Side-chain swaps in a nanobody directed at a MobA-like NTP transferase domain

The target was a MobA-like NTP transferase domain-containing protein from Hyphomicrobiales.

Target sequence: MLTAVIDVRGEPIQLTATLGPLVRGVVEGLVGTAMLVARRHSEDITSIADAAGCRVLVAETWAEGFARAVTNAPGAGILVIDAGLQLGPDFWPLLTDKLPVLGNRPAATEPALRSGFVSPLRALGDVFNNLTGRVTRESALLLPPGRARELAQAKADPFAQHYGQMLVRLKASVTRIDLR

Starting nanobody (VHH), numbered sequentially along the chain: EVQLVESGGGVVQPGGSLRLSCAASGFTISSYIMYWYRQAAGIERELIASILKSGSLLYVDSVKGRFTISRDNSENTMYLQMNSLRAEDTGLYYCARMNFNFARPRLSPGDSSFYWGQGTLVTVSS

Backbone model:
Amino acid sequence: MLTAVIDVRGEPIQLTATLGPLVRGVVEGLVGTAMLVARRHSEDITSIADAAGCRVLVAETWAEGFARAVTNAPGAGILVIDAGLQLGPDFWPLLTDKLPVLGNRPAATEPALRSGFVSPLRALGDVFNNLTGRVTRESALLLPPGRARELAQAKADPFAQHYGQMLVRLKASVTRIDLR
Amino acid sequence: EVQLVESGGGVVQPGGSLRLSCAASGFTISSYIMYWYRQAAGIERELIASILKSGSLLYVDSVKGRFTISRDNSENTMYLQMNSLRAEDTGLYYCARMNFNFARPRLSPGDSSFYWGQGTLVTVSS
Repeated sequence: MLTAVIDVRGEPIQLTATLGPLVRGVVEGLVGTAMLVARRHSEDITSIADAAGCRVLVAETWAEGFARAVTNAPGAGILVIDAGLQLGPDFWPLLTDKLPVLGNRPAATEPALRSGFVSPLRALGDVFNNLTGRVTRESALLLPPGRARELAQAKADPFAQHYGQMLVRLKASVTRIDLR
Repeated sequence: EVQLVESGGGVVQPGGSLRLSCAASGFTISSYIMYWYRQAAGIERELIASILKSGSLLYVDSVKGRFTISRDNSENTMYLQMNSLRAEDTGLYYCARMNFNFARPRLSPGDSSFYWGQGTLVTVSS
């Protein structure tokens, strides 16, 4: 079972937008728990976490909080999500099919906003990211336990890594709340 | 049994106002996070607003300042006041509540991750 690790940045509505679709992973038996990484205590974040049954880890930086979340989920694969990102309904059937065959390879969704117009600058950045295996916060990122542990030990930001040719792209719909 | 019934949809001109209701039964509405979603034809439901158990009101940017979510705990009903309506607000509006929490997942075949109402249609046209 996966542990979801959510980077809580920005407004609380972004967290509620991410948690709703993620509950489907619990129903499907793919997600065992979720951990929220926040920078400070927030009454709204605490209220959301209590209502959803999520654990909140308060840390000064994302990398520190991510490392603590991985330490609290030993041996688990990690589903890393930036708050505000919404997994589409096709994500969970796709993950059910892909998860057994991923082995030790990291995986990431296609970036959000792939279904509509993409600006020339955004399109160039997406091509570069595909060539290098770089995963932006516009994707949900799946890390095998070994890779997650390596990043946690190095206190590395999982969204600042180049995963290279090992990265598997998951062709599942994702959107970001407040699409423009 | 948990049930949500939306009402108050209709046809309105651009710039107009409409108030939606979500009557809940089978649970106490103030004990849960409640959500408003909308769905335009041919696309996925999108979150637009939420009211937390504490009463805090949360909105996506596209409706901020135009929509107001509220609840009446004595009537076990949630509301969405929609002002300055635009054509892009046209769609089917749903209220929702999460079915599970991560601390104590209930793995029941056929359970949805959310309880949904049937939706109420809002049409903004001249």

All structures and effects on binding described here were predicted by computation, and none was measured.

The first mutant combined L52Y and L58F in the binder's CDR2 and was predicted to bind worse than the starting design. Leu52 had rested against target Asp44 and Ile48, and Leu58 against target Pro12 and Ile13. Tyr52 kept Asp44 but left Ile48 for Pro12 and a hydrogen bond to the Ile13 backbone, while Phe58 lay against target Glu11, Ile13 and Leu179. The binder shifted, and among other changes its Ile33 lost target Ala51 and its Leu47 lost target Ala17. The rings may have been too bulky for the original fit, although neither swap was tested alone. The starting sequence remained the working design.

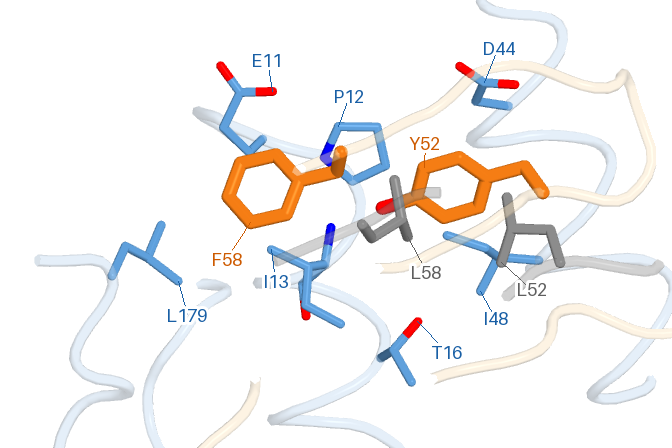
Binder swaps L52Y and L58F, with old side chains in gray, new ones in orange, and target residues including Pro12, Ile13, Asp44 and Ile48 in blue. In every panel, a dashed line is a polar contact in that particular model; a bond that most other predictions lack is treated as absent in the text.

Predicted affinity fell with F102W in CDR3. Phe102 had sat among target Leu22, Val23, Val26, Thr33, Ala34 and Cys54, with its backbone hydrogen-bonded to that of target Ala52. With tryptophan there, the binder could not be placed reliably. This largely nonpolar pocket probably suited a phenyl ring better than the larger indole, and Phe102 was retained.

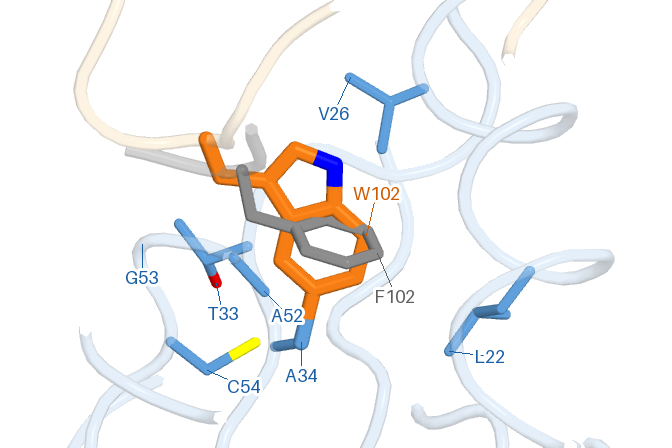
Binder swap F102W, shown with target residues including Leu22, Val26, Ala34, Ala52 and Cys54.

A mutant carrying I33Y in CDR1 and N101W in CDR3 was far inferior to the working design by the score. Ile33 had made nonpolar contact with target Ile48 and Ala51, whereas Asn101 had only grazed target Ala51, Ala52 and Gly53. No dependable model of the mutant complex emerged. Large aromatic groups could have crowded this stretch of the target, where small side chains allow a close approach, but the loss could not be assigned to either swap. Both were dropped.

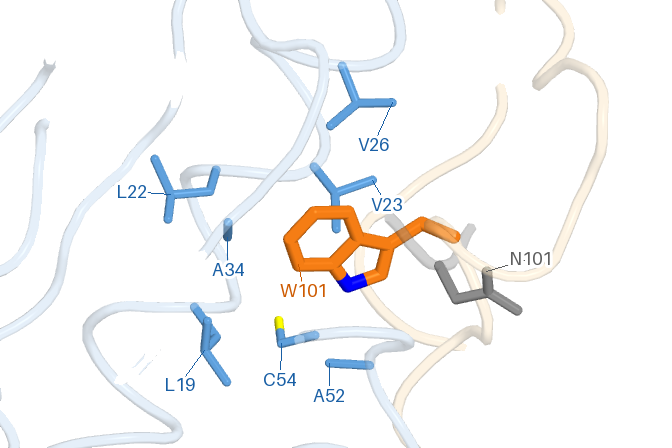
Binder swap N101W, shown with target residues including Leu22, Val23, Ala52 and Cys54.

The predicted effect of Y59W in CDR2 was negative. Tyr59 had been only marginally in touch with target Ile13, and Trp59 was just as loosely associated with target Ile177 and Asp178. Meanwhile, the salt bridge between binder Lys64 and target Glu11 disappeared. The larger ring thus seemed to cost a nearby charge pair while adding no substantial packing, and the working design kept its tyrosine.

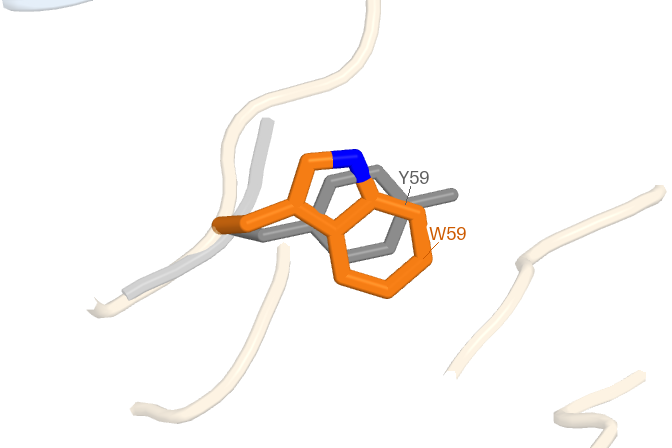
Binder swap Y59W, with the old binder laid onto the new pose and no target residue near enough to be drawn.

With K53R in CDR2, predicted affinity rose. Lys53 had scarcely reached target Ser47, but Arg53 settled against target Ala51. Elsewhere, binder Met98 gained contact with target Val23, and binder Glu44 parted from target Pro89. Because both side chains are positive, the benefit plausibly came from the longer reach of arginine and its broad, flat guanidinium group, which can lie along a helix surface. This mutant became the working design.

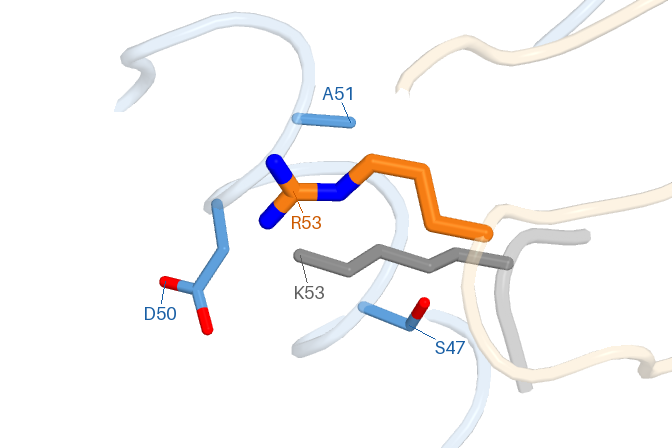
Binder swap K53R beside target Ser47, Asp50 and Ala51.

Made on that background, L52N was predicted to bind far worse. Leu52 had been lying against target Asp44 and Ile48, and the asparagine mutant had no trustworthy placement on the target. Asparagine is close to leucine in size but ends in a polar amide, so the result suggested that this position needed a nonpolar surface to cover Ile48. The swap was not kept.

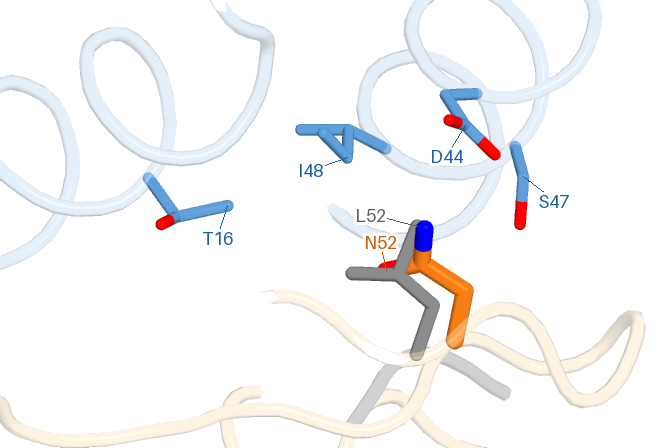
Binder swap L52N, shown with target Thr16, Asp44, Ser47 and Ile48.

Pairing F102V with L107M in CDR3 had a strongly negative predicted effect. In the working design, Phe102 filled the pocket lined by target Leu19, Leu22, Val23, Val26, Ala34, Ala52 and Cys54, and Leu107 leaned on target Val27. The mutant complex was too uncertain for its contacts to be read. Valine was probably too short to fill the pocket, which together with the tryptophan result pointed to a narrow size preference, though L107M may have contributed. Neither swap was carried forward.

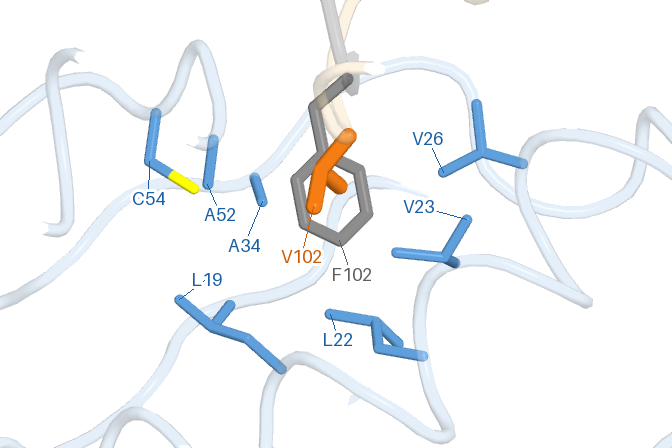
Binder swap F102V amid target Leu19, Leu22, Val23, Val26, Ala34, Ala52 and Cys54.

The L52D mutant was inferior to the working design by the score. Where leucine had touched target Asp44 and Ile48, aspartate touched Ile13 and Ile48, and the binder moved. Its Ser56 lost a hydrogen bond to target Asp44, and its Leu47 and Leu58 lost target Ile13 and Pro12, respectively. New contacts, such as binder Tyr35 with target Gly20, apparently did not compensate. Repulsion from Asp44 may have played a part, but neutral asparagine had fared worse still, so the loss of leucine's nonpolar surface was the likelier common cause. Leu52 stayed.

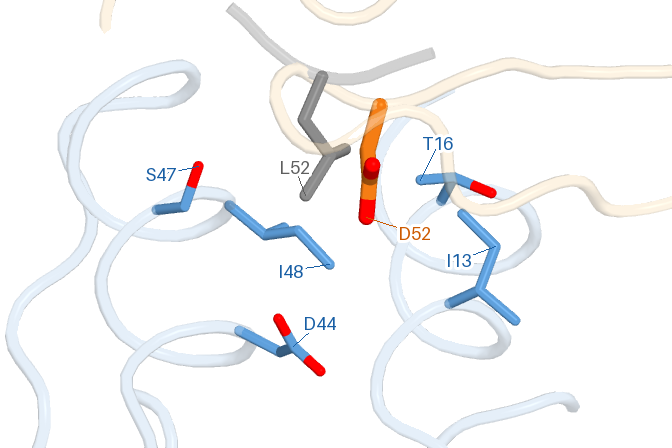
Binder swap L52D, shown with target Ile13, Thr16, Asp44, Ser47 and Ile48.

Predicted affinity was essentially unchanged by S54R in CDR2. Ser54 had brushed target Ser47, and Arg54 made only glancing contact with target Glu43 and Ser47, while binder Ala103 picked up target Gly53. Despite the nearby acidic side chain, no salt bridge appeared, which suggested that the arginine remained mostly in solvent. The working design was left as it was.

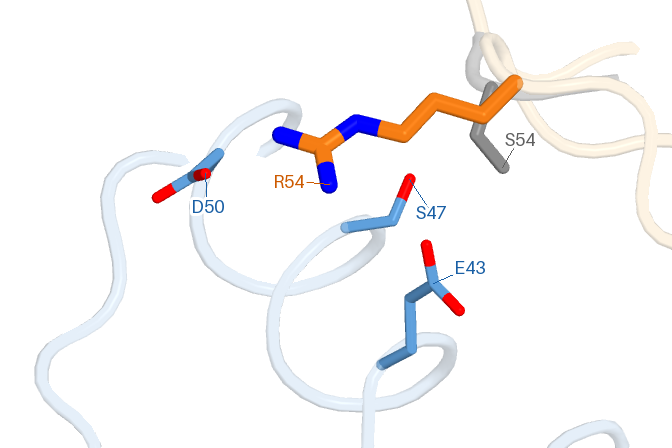
Binder swap S54R near target Glu43, Ser47 and Asp50.

When L52K in CDR2 was combined with S113Y in CDR3, predicted affinity fell steeply. Leu52 had covered target Asp44 and Ile48, and Ser113 had fitted against target Val23 and Arg24, but no reliable arrangement was found for the mutant. Lysine might in principle have paired with Asp44, yet it also brought a charge next to Ile48, and tyrosine may have been too large for the space that serine occupied. The result agreed with the other replacements of Leu52 without isolating either swap, and both were discarded.

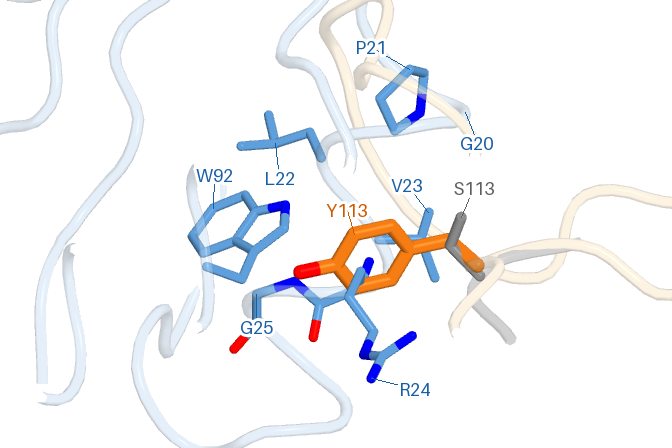
Binder swap S113Y, with the mutant laid onto the earlier design's pose and target residues including Gly20, Pro21, Val23 and Arg24.

The S54T mutant was predicted to bind about as well as the working design. Threonine, like serine, only skimmed target Ser47. Contacts appeared elsewhere, including a backbone hydrogen bond between binder Asp61 and target Asp178 and packing of binder Arg106 against target Val26, but they brought no clear advantage. Position 54 appeared to be a tolerant site at the rim of the interface, and serine was retained.

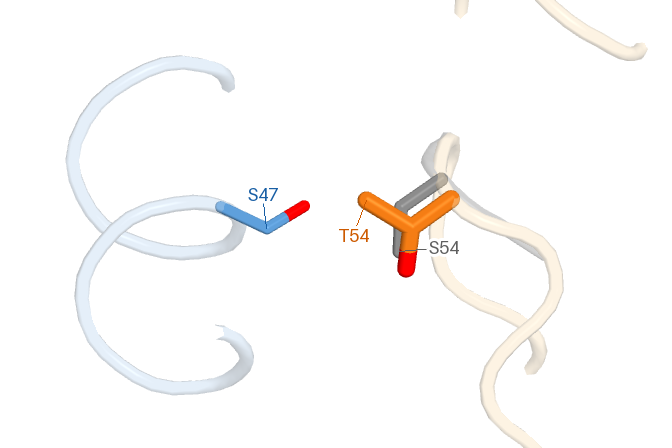
Binder swap S54T next to target Ser47.

The swap R53M had a negative predicted effect. Methionine lay against target Ala51 as arginine had, while binder Ser113 lost target Arg24 and binder Asp61 gained the backbone hydrogen bond to target Asp178. Touching Ala51 therefore seemed insufficient to account for the advantage of arginine. Its charge or polar tip may have suited the neighborhood of target Asp50, although no salt bridge was seen and the contacts left the difference unexplained. Arg53 remained in the working design.

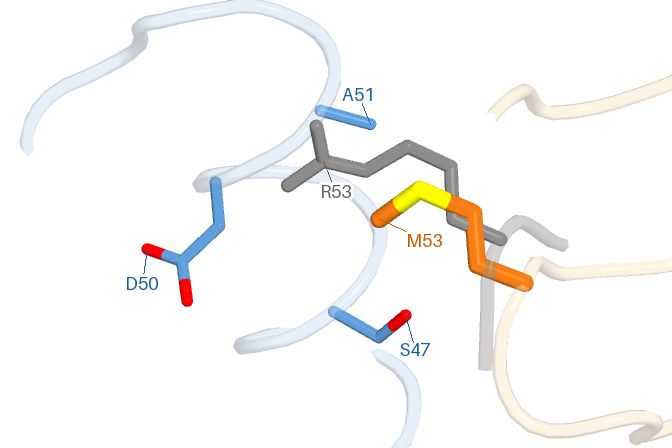
Binder swap R53M beside target Ser47, Asp50 and Ala51.

A mutant with D111G and F114Y, both in CDR3, was superior by the score. Asp111 had hovered at the edge of target Arg24 and Val27 without forming a salt bridge, whereas Gly111 hydrogen-bonded to Arg24 through its backbone. Tyr114 rested on target Gly20, as Phe114 had. Binder Pro105 gained target Val27 and binder Val60 gained target Asp178, while binder Met98 and Ser113 lost target Val23 and Arg24, respectively. The flexibility of glycine may have let the loop turn its backbone toward Arg24, with tyrosine preserving a flat ring over the helix at Gly20. Their contributions could not be separated, and both swaps joined K53R in the working design.

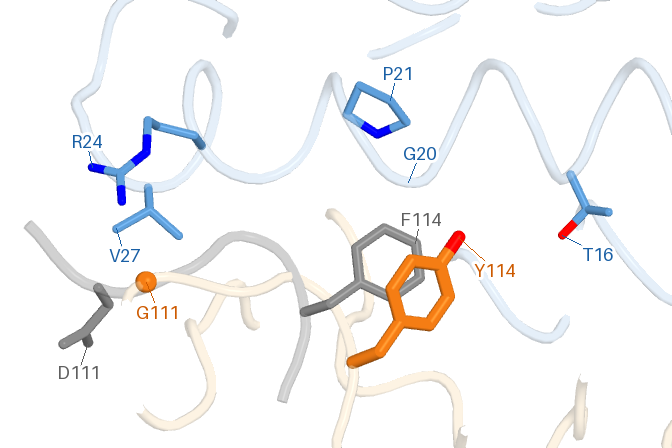
Binder swaps D111G and F114Y, shown with target Thr16, Gly20, Pro21, Arg24 and Val27.

Together, S56G in CDR2 and R106W in CDR3 gave a mutant that was predicted to bind far worse. Ser56 had hydrogen-bonded to target Asp44, and Arg106 had lightly touched target Val23 and Val27. Neither replacement held a consistent contact with the target. In addition, binder Leu107 came away from Val27, and binder Gly111 lost its bond to target Arg24. Removing the serine hydroxyl and disturbing the CDR3 loop could each have been costly, and both swaps were rejected.

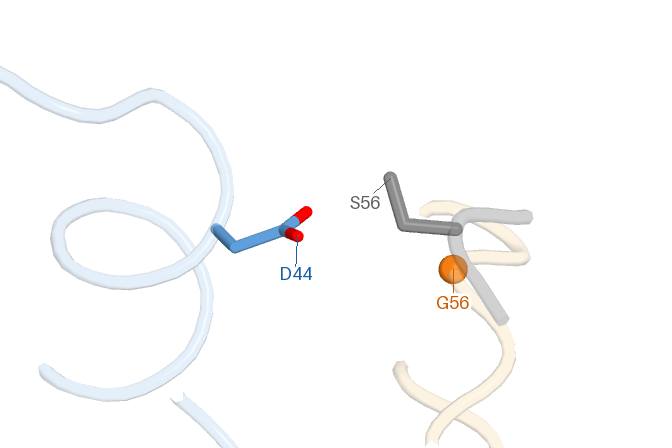
Binder swap S56G, shown with target Asp44.

Predicted affinity fell with M98L in CDR3. Met98 had spanned target Ala51 and Ala52, but Leu98 reached only Ala52. The contact of binder Pro105 with target Val27 and the hydrogen bond from binder Gly111 to target Arg24 also vanished. The shorter, branched leucine probably could not follow the surface as flexible methionine did, and the change may have been passed along the loop. Met98 was kept.

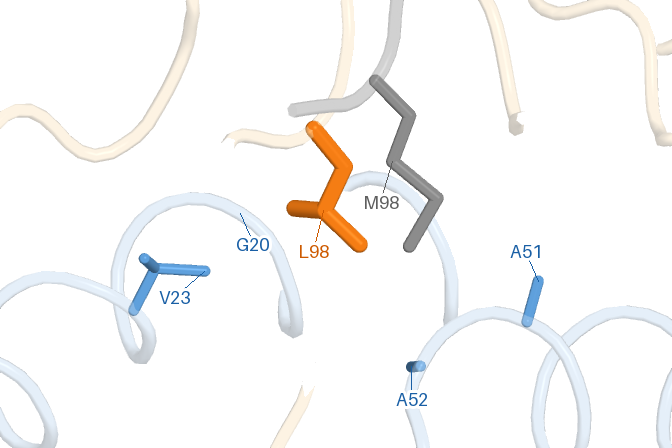
Binder swap M98L, shown with target Gly20, Val23, Ala51 and Ala52.

The best design overall carried K53R, D111G and F114Y. It was predicted to bind far better than the starting nanobody, and its interface was modelled with confidence.

Final sequence: EVQLVESGGGVVQPGGSLRLSCAASGFTISSYIMYWYRQAAGIERELIASILRSGSLLYVDSVKGRFTISRDNSENTMYLQMNSLRAEDTGLYYCARMNFNFARPRLSPGGSSYYWGQGTLVTVSS

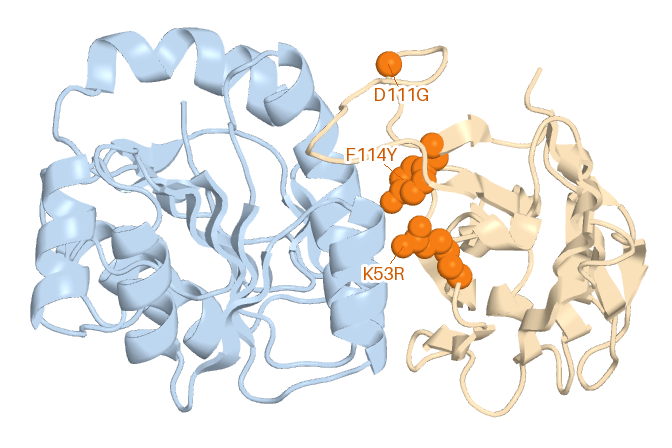
The whole final complex, with the target in pale blue, the binder in pale orange and the side chains that differ from the start as orange spheres.

Taken together, the predictions favored a binder that covered the target's helices with closely fitted nonpolar side chains. In CDR3, this meant phenylalanine at position 102, seated among target Leu22, Val26, Ala34 and Cys54 and tied by its backbone to Ala52, and a flexible methionine at 98 across target Ala51 and Ala52. In CDR2, it meant leucine at 52 against target Asp44 and Ile48. Binder Ile33, Leu47, Leu58, Phe100, Pro105 and Leu107 extended the nonpolar surface, although none was varied alone.

Around that core, the predictions favored arginine at binder position 53 beside target Ala51, and the pairing of Gly111, bonded through its backbone to target Arg24, with Tyr114 over target Gly20. The best design also had hydrogen bonds from binder Ser56 to target Asp44, from Tyr35 to target Thr16 and from Ser113 to the backbone of target Gly20. Binder position 54 accepted arginine or threonine without benefit. The changes to avoid, by these predictions, were polar or charged residues at 52, a larger or much smaller side chain at 102, leucine at 98 and methionine at 53. Added aromatic bulk also warranted caution, since every mutant that introduced a tryptophan, alone or with another swap, was predicted to bind worse.